Q: What surface does the nanobody cover on its target, branched-chain-amino-acid aminotransferase-like protein 2?
The target sequence: MPALDPALYRDGVRLHLCGTRLAGQPQLAGIKHLNRLEQVLARAEWNDPAIAEGLLCDMHGNAVSATAANLFAVIDGVPVTPALERCGVAGVLRAELLEAFPRVAVRDLPLAECLAASELFLSSGVRGILPVQAVGDRVFVPGPVTRAMQAHWRGLGFPTEQA
The starting nanobody: QVKLQESGGGLVQPGESLTLSCAVSVRGLRIIVMGWYRQAPGKQREMVASIESSGYPMYLDSVKGRFTVSRDNTKNTVKLQMNSLKPEDTAIYYCNAVGRSLSLLAVYWGQGTQVTVSS

Structure prediction before any mutation:
């Protein structure tokens, strides 16, 4: 895997807000599988190389994840991650954060609430924790909860690139 | 109870230096990361520098090489040495700490200190 630009860990990634919606399939929800048609269609929605991933919602307008990462939002100082019982893929880093910080809220996250968050960040075992600096035209500033999560992951011996 | 107390702001000329300091009063709280954020009028608050308990720092790109963040884990004090100040560094600077008590994560902010670099 090519290394990411270290500035992305400092400044955050830009996301496209996808029109493609995740259909609920409870038997597949939370389970990682190799080929997702929805992810392929979502990825086709942008060609701008400055956009790192797409933000995916379910059929009810709840934010679920990025195209290749789990999503966390900070709302009133509390980290929230979308519930994945109906759709989405639960990654290993998400599981680690939930174990280390059991007060992270796991619930449905309406898109409007997600876009009003003070911080957004993505998690994946491959790339670690990346702040989100934008979703479409909505701008976010990487913040202290994201920095604390990056510090936690680094303390477990997994590198977060220097900013 | 956690209190953050900032000091060191003021009015300076371009090219001059300031040192911001912040002491975090803690009881039973492990401070995971400390840092400095700033907000200029009409702009969003932005991270200037953060520093982990290990001493690992992270800097806003426009301040790299000019600003240095440090912390004293014994005193729970974070400092920001600001050299070669420019008018665009004018902002309210806020001390920040993220603490952990058992499994609870909490974010604390100072009241802010004004830094003004005359044009």
């Amino acid at each position: 895997m090519p290394a990411l630009d270290p500035a992305l860990y400092r400044d955050g990634v830009r996301l496209h807000l996808c029109g493609t919606r995740l259909a609920g399939q409870p038997q597949l929800a939370g389970i990682k599988h190799l080929n997702r048609l929805e992810q392929v269609l979502a990825r086709a929605e942008w060609n701008d190389p400055a956009i790192a991933e797409g933000l995916l919602c379910d059929m009810h307008g709840n934010a679920v994840s990025a195209t290749a990462a789990n999503l966390f939002a900070v709302i009133d100082g509390v980290p929230v991650t979308p519930a994945l019982e109906r759709c989405g893929v639960a990654g290993v880093l998400r599981a680690e954060l939930l174990e280390a910080f059991p007060r992270v809220a796991v619930r449905d996250l309406p898109l409007a609430e997600c876009l009003a968050a003070s911080e957004l960040f993505l998690s994946s075992g491959v790339r670690g924790i990346l702040p989100v600096q934008a979703v479409g035209d909505r701008v976010f500033v990487p913040g202290p909860v994201t920095r604390a999560m990056q510090a936690h992951w680094r303390g477990l011996g997994f590198p977060t690139e220097q900013a | 109870q956690v209190k953050l107390q900032e000091s060191g702001g003021g009015l300076v000329q371009p090219g001059e230096s300031l040192t911001l300091s912040c002491a975090v009063s803690v009881r039973g709280l492990r401070i995971i990361v400390m840092g400095w954020y700033r907000q200029a009028p009409g702009k969003q608050r932005e991270m200037v520098a953060s520093i982990e308990s290990s001493g690992y720092p992270m800097y806003l790109d426009s301040v790299k090489g000019r600003f240095t963040v440090s912390r004293d884990n014994t005193k729970n004090t974070v400092k920001l040495q600001m050299n070669s100040l420019k008018p665009e560094d004018t902002a309210i600077y806020y001390c920040n700490a993220v603490g952990r008590s058992l499994s609870l994560l909490a974010v604390y902010w100072g009241q802010g200190t004004q830094v003004t670099v005359s044009s």

A: Mainly the target's helix from P144 to G155, with R10 on another helix and the loop around F101. Numbering runs sequentially along each chain, not by an antibody scheme. All structures and binding changes here are computational predictions, not observations.

Q: The first design makes the replacements G28L, V33D and A106L in the binder. What happens?

A: Only V33, in CDR1, has steady contacts, against target R147 and A148. Predicted binding is much weaker, and no reliable pose emerges. Burying a charge beside A148 may be costly, though the replacements aren't separated. The start remains the parent sequence, the best so far.

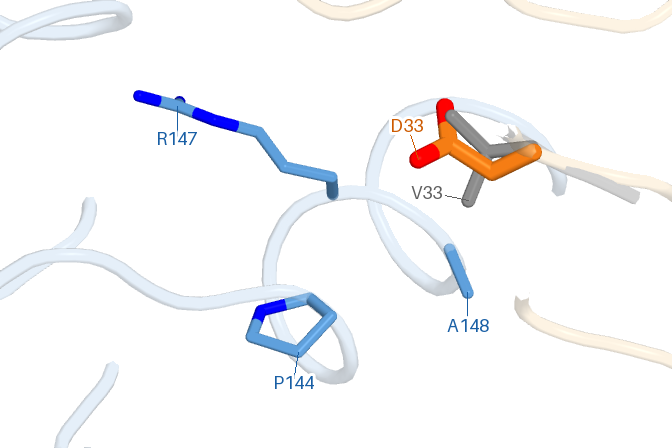
V33D laid onto the parent's pose near target P144, R147 and A148, with the old side chain gray, the new orange and target residues blue. In every panel, a dashed line is a polar contact in that particular model; only those that persist from model to model count as bonds in the text.

Q: What about Y56G, Y59F and V98L?

A: In CDR2, Y56 rests on target R154 and hydrogen-bonds to the target's Q162 backbone, while Y59 grazes target R10. CDR3's V98 sits against target P144 and A148. Computed binding goes down sharply, leaving no trustworthy pose. Glycine removes a contacting ring and leucine may crowd the helix; either could be responsible.

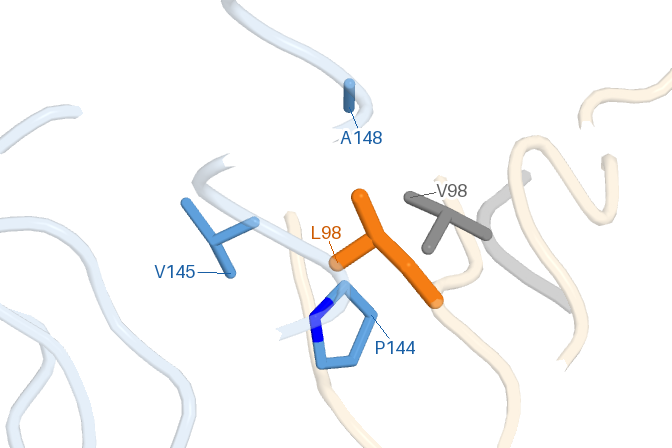
V98L with target P144, V145 and A148.

Q: And S50H, Y59K and L105Y?

A: S50 and Y59 only brush target R147 and R10, while CDR3's L105 lies against target F101. This set is expected to hurt badly, and the model cannot place the binder with confidence. The larger rings may not fit, and lysine could repel target R10.

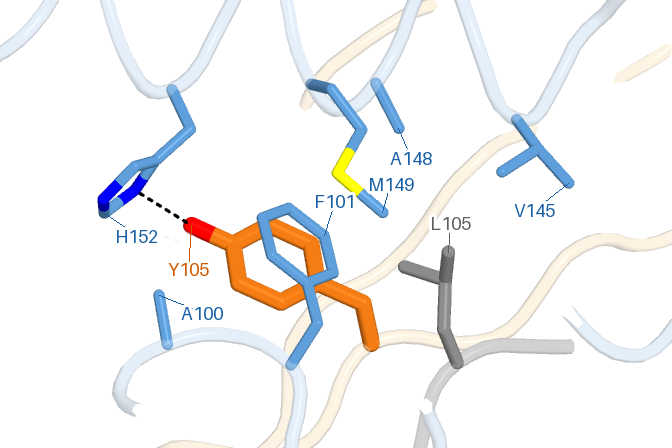
L105Y among target F101, A148, M149 and H152.

Q: How do S101R and S103G fare in CDR3?

A: Binder S101 has no steady contact, and S103 leans on target P102. Predicted binding is improved, so this becomes the parent sequence. Binder R101 finds no steady partner and G103 hardly meets target P102. Elsewhere, I32 gains target F101 and L105 gains target P79, while Y56's hydrogen bond and V107's contact with target P144 disappear. Glycine may let the loop settle differently, but neither replacement is isolated.

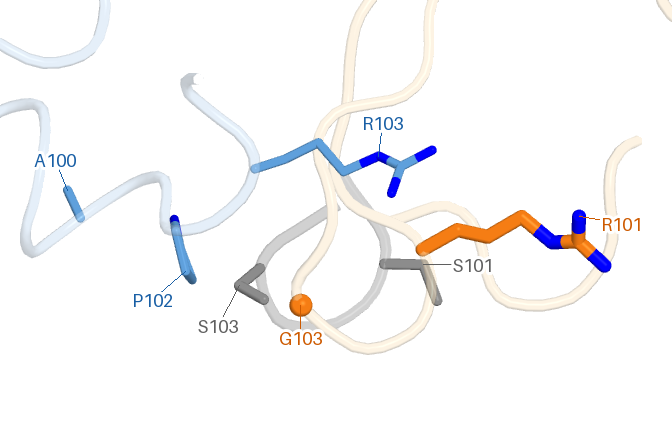
S103G and S101R beside target A100, P102 and R103.

Q: What comes of Y59Q, N96F and V98Y?

A: Y59 skims target R10, N96 touches target P144, and V98 touches both P144 and A148. The design is far less likely to bind, by the model, and has no dependable pose. Two aromatic rings probably overfill the space against the helix.

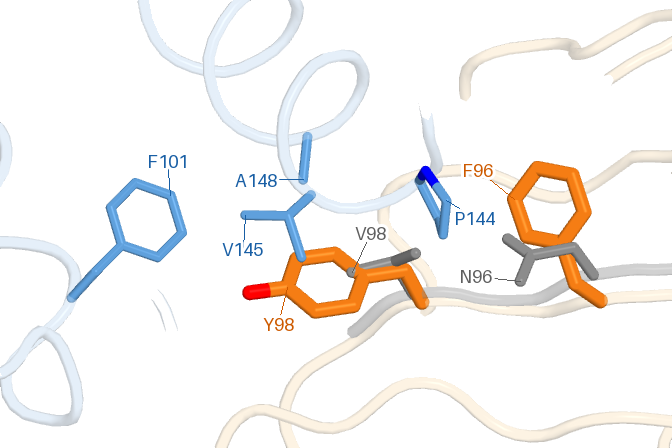
V98Y and N96F with target P144, V145 and A148.

Q: What do I31L, S54T and L104G do?

A: None of these binder residues touches the target steadily. Computed binding goes up, and all three enter the parent sequence. L31 and T54 still lack steady contacts, and G104 brushes target F101 and R103. Binder G103 now forms a backbone-to-backbone hydrogen bond with target R103, L105 trades target P79 for M149, and V107 regains target P144. A second glycine plausibly lets CDR3 lie closer to the target's loop.

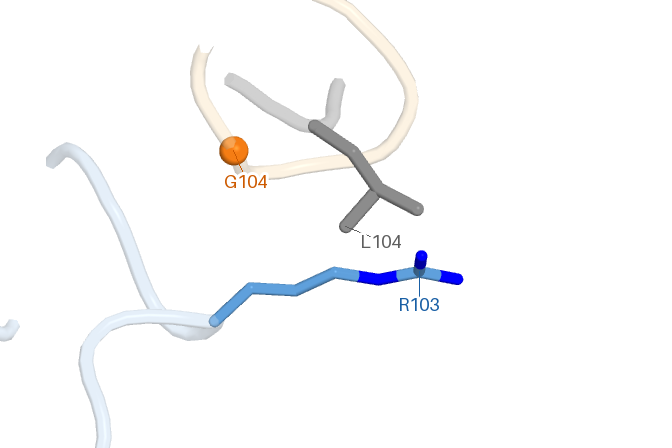
L104G beside target R103.

Q: And G28L, I32L and P57L?

A: G28 has no steady contact, CDR1's I32 rests on target A148, and P57 grazes target A163. Predicted binding is stronger, and this is the new parent sequence. L32 spans target F101, A148 and H152, while L28 and L57 make no steady contact. Binder R100 switches its hydrogen bond from the target's A100 backbone to H152, and Q44 leaves target V141. Leucine, branching farther out than isoleucine, may fill this hydrophobic patch better, though the credit belongs to the set.

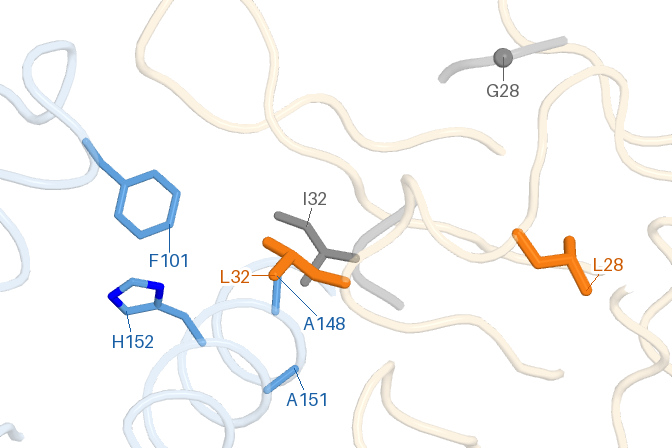
I32L and G28L, with target F101, A148, A151 and H152.

Q: What happens with R100Y and G104L?

A: Binder R100 lies on target F101 and hydrogen-bonds to H152; G104 lightly touches target F101 and R103. Predicted binding is reduced. Y100 keeps target F101 but bonds to the target's A100 backbone instead, and L104 only grazes target R103. L32 loses target H152 and L105 loses target A148, suggesting that the added bulk loosens packing on the helix.

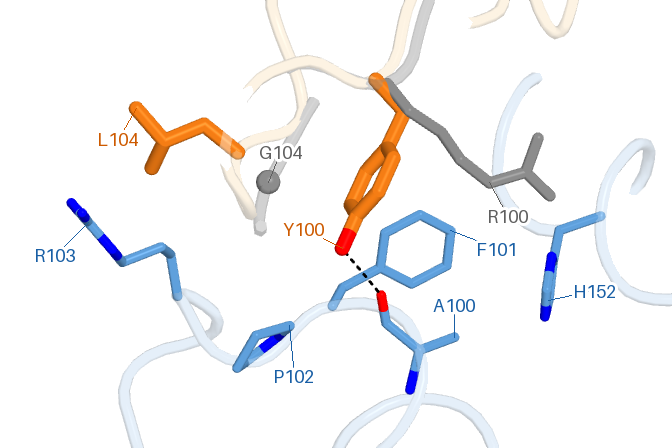
R100Y and G104L near target A100, F101, R103 and H152.

Q: How about E52K and M58L in CDR2?

A: E52 contacts target A151 and forms a salt bridge with target R154, and M58 lies against target R10 and R147. Computed binding goes down steeply, with no credible pose. Lysine probably turns attraction into repulsion, and leucine may lack methionine's flexible reach.

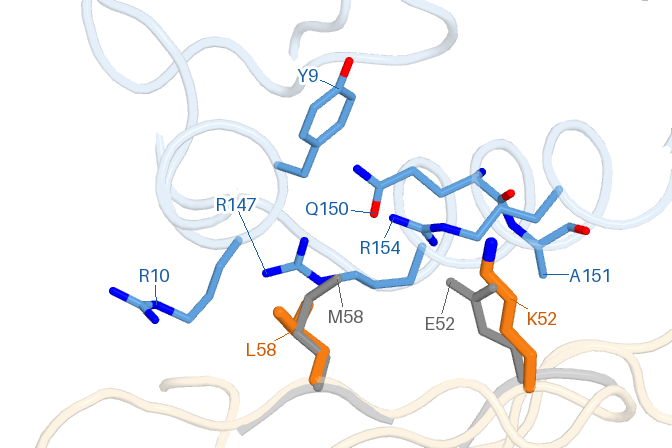
M58L and E52K laid onto the parent's pose, near target R10, R147, A151 and R154.

Q: And L32F, V33D and Y56L?

A: L32 covers target F101, A148 and H152, V33 meets target R147 and A148, and Y56 rests on target R154. Predicted binding is far weaker, and the pose is uncertain. V33D has now accompanied two large drops, so charge there looks unfavorable, although the other replacements could contribute.

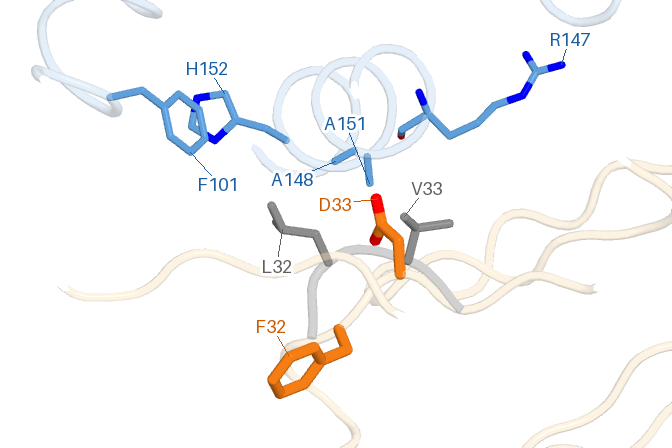
V33D and L32F laid onto the parent's pose, near target F101, R147, A148 and H152.

Q: What follows from L57F, G104R and V107I?

A: L57 has no steady contact, G104 brushes target F101 and R103, and V107 sits on target P144. The combination is expected to hurt. F57 gains packing and a backbone hydrogen bond with target Q162, but I107 shifts to target V145, and binder R100 exchanges target H152 for A100. Binder R104 presses against target R103, where like charges may outweigh the gains.

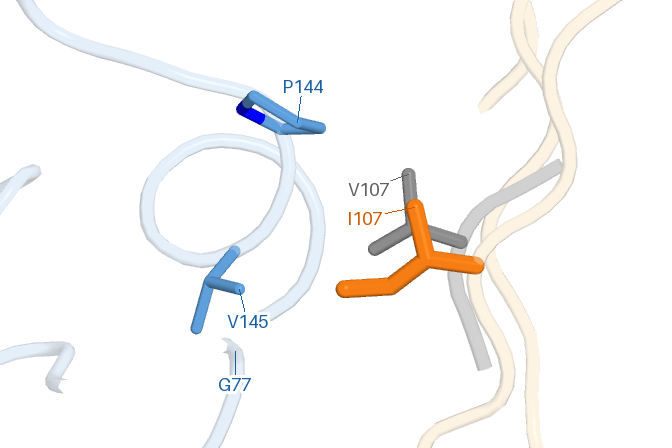
V107I with target G77, P144 and V145.

Q: What about L32I, T54N and R100S?

A: L32 and binder R100 both contact target F101 and H152, L32 also meets A148, and T54 skims target R154 and G155. Predicted binding is essentially unchanged, and the parent sequence stays. I32 and S100 both lose target H152, S100 hardly reaches F101, and N54 still grazes R154. Y56 gains a hydrogen bond to target E161 and Q44 regains target V141, which may compensate. The H152 contacts appear dispensable.

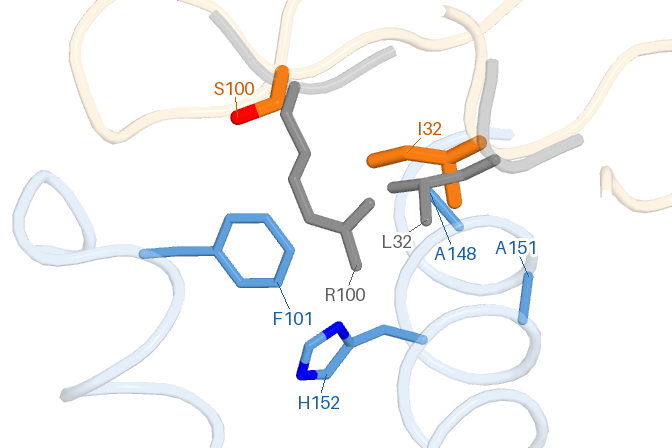
L32I and R100S near target F101, A148 and H152.

Q: And T54E, Y56S and Y59E?

A: Y56 lies against target R154, T54 brushes target R154 and G155, and Y59 grazes target R10. By the model, this design is much less likely to bind. Neither glutamate forms a salt bridge, S56 scarcely reaches R154, and L32 loses target F101 and H152. Removing the ring from the arginine's flat face may unseat the binder.

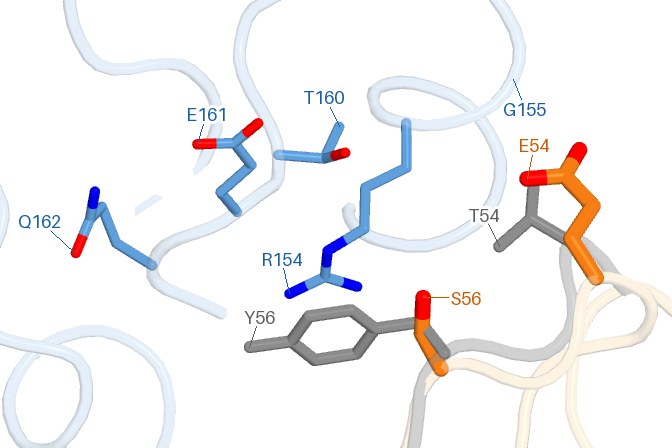
Y56S and T54E near target R154, G155 and E161.

Q: How do L102I, G103S and V107T do?

A: Binder L102 skims target R103, G103 bonds to that residue's backbone, and V107 rests on target P144. Predicted binding is greatly reduced. Yet S103 keeps the bond and adds packing, and T107 still meets target P144. I102 loses its light touch and L105 loses target M149. Loop strain or a polar group against proline might matter, but the contacts don't explain so large a drop.

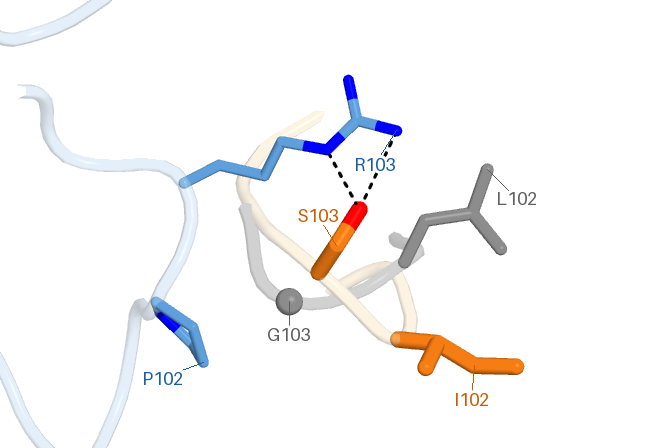
G103S and L102I beside target P102 and R103.

Q: What about Y56F, V98M and G104D?

A: Y56 contacts target R154, V98 contacts target P144 and A148, and G104 grazes the target's loop. Computed binding goes down heavily, and no convincing pose remains. Every larger residue tried at binder position 98 accompanies this result, suggesting tight space, though each comes with other replacements.

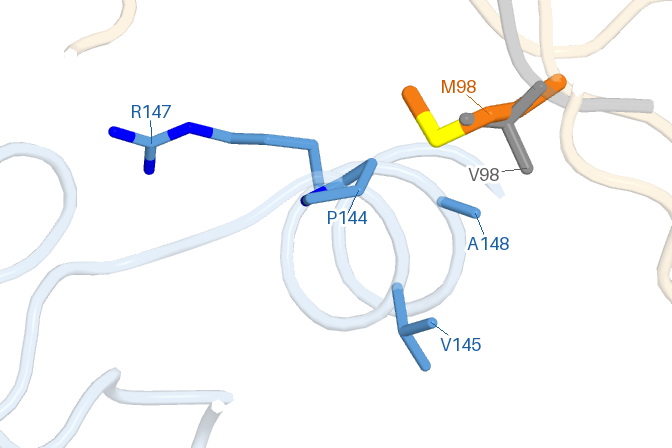
V98M with target P144, V145, R147 and A148.

Q: Which design is best overall?

A: The one carrying G28L, I31L, I32L, S54T, P57L, S101R, S103G and L104G. Its modelled interface is confident, and its predicted binding is much stronger than the start's.
Its sequence: QVKLQESGGGLVQPGESLTLSCAVSVRLLRLLVMGWYRQAPGKQREMVASIESTGYLMYLDSVKGRFTVSRDNTKNTVKLQMNSLKPEDTAIYYCNAVGRRLGGLAVYWGQGTQVTVSS

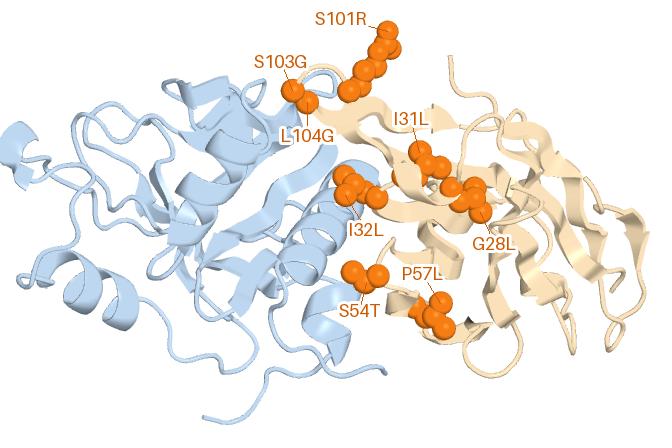
The whole final complex, with the target pale blue, the binder pale orange and side chains that differ from the start as orange spheres.

Q: What does this target want from a binder?

A: The predictions favor compact, nonpolar side chains against the target's helix: binder V33 and V98 on A148, and V98 and V107 on P144, which binder Y37, N96 and W109 also surround. Binder L105 and a leucine or isoleucine at 32 cover the patch between target F101 and A148. Glycines at binder 103 and 104 seem to suit backbone pairing with target R103.

The target's arginines take both charge and packing: binder E52 and Y56 on R154, D61 and M58 on R10, and M47 and M58 on R147.

Because replacements come in groups, the cautions are inferences. The predictions disfavor charge at binder 33, bulk at 96, 98 or 104, replacing Y56, and positive side chains facing the target's arginines.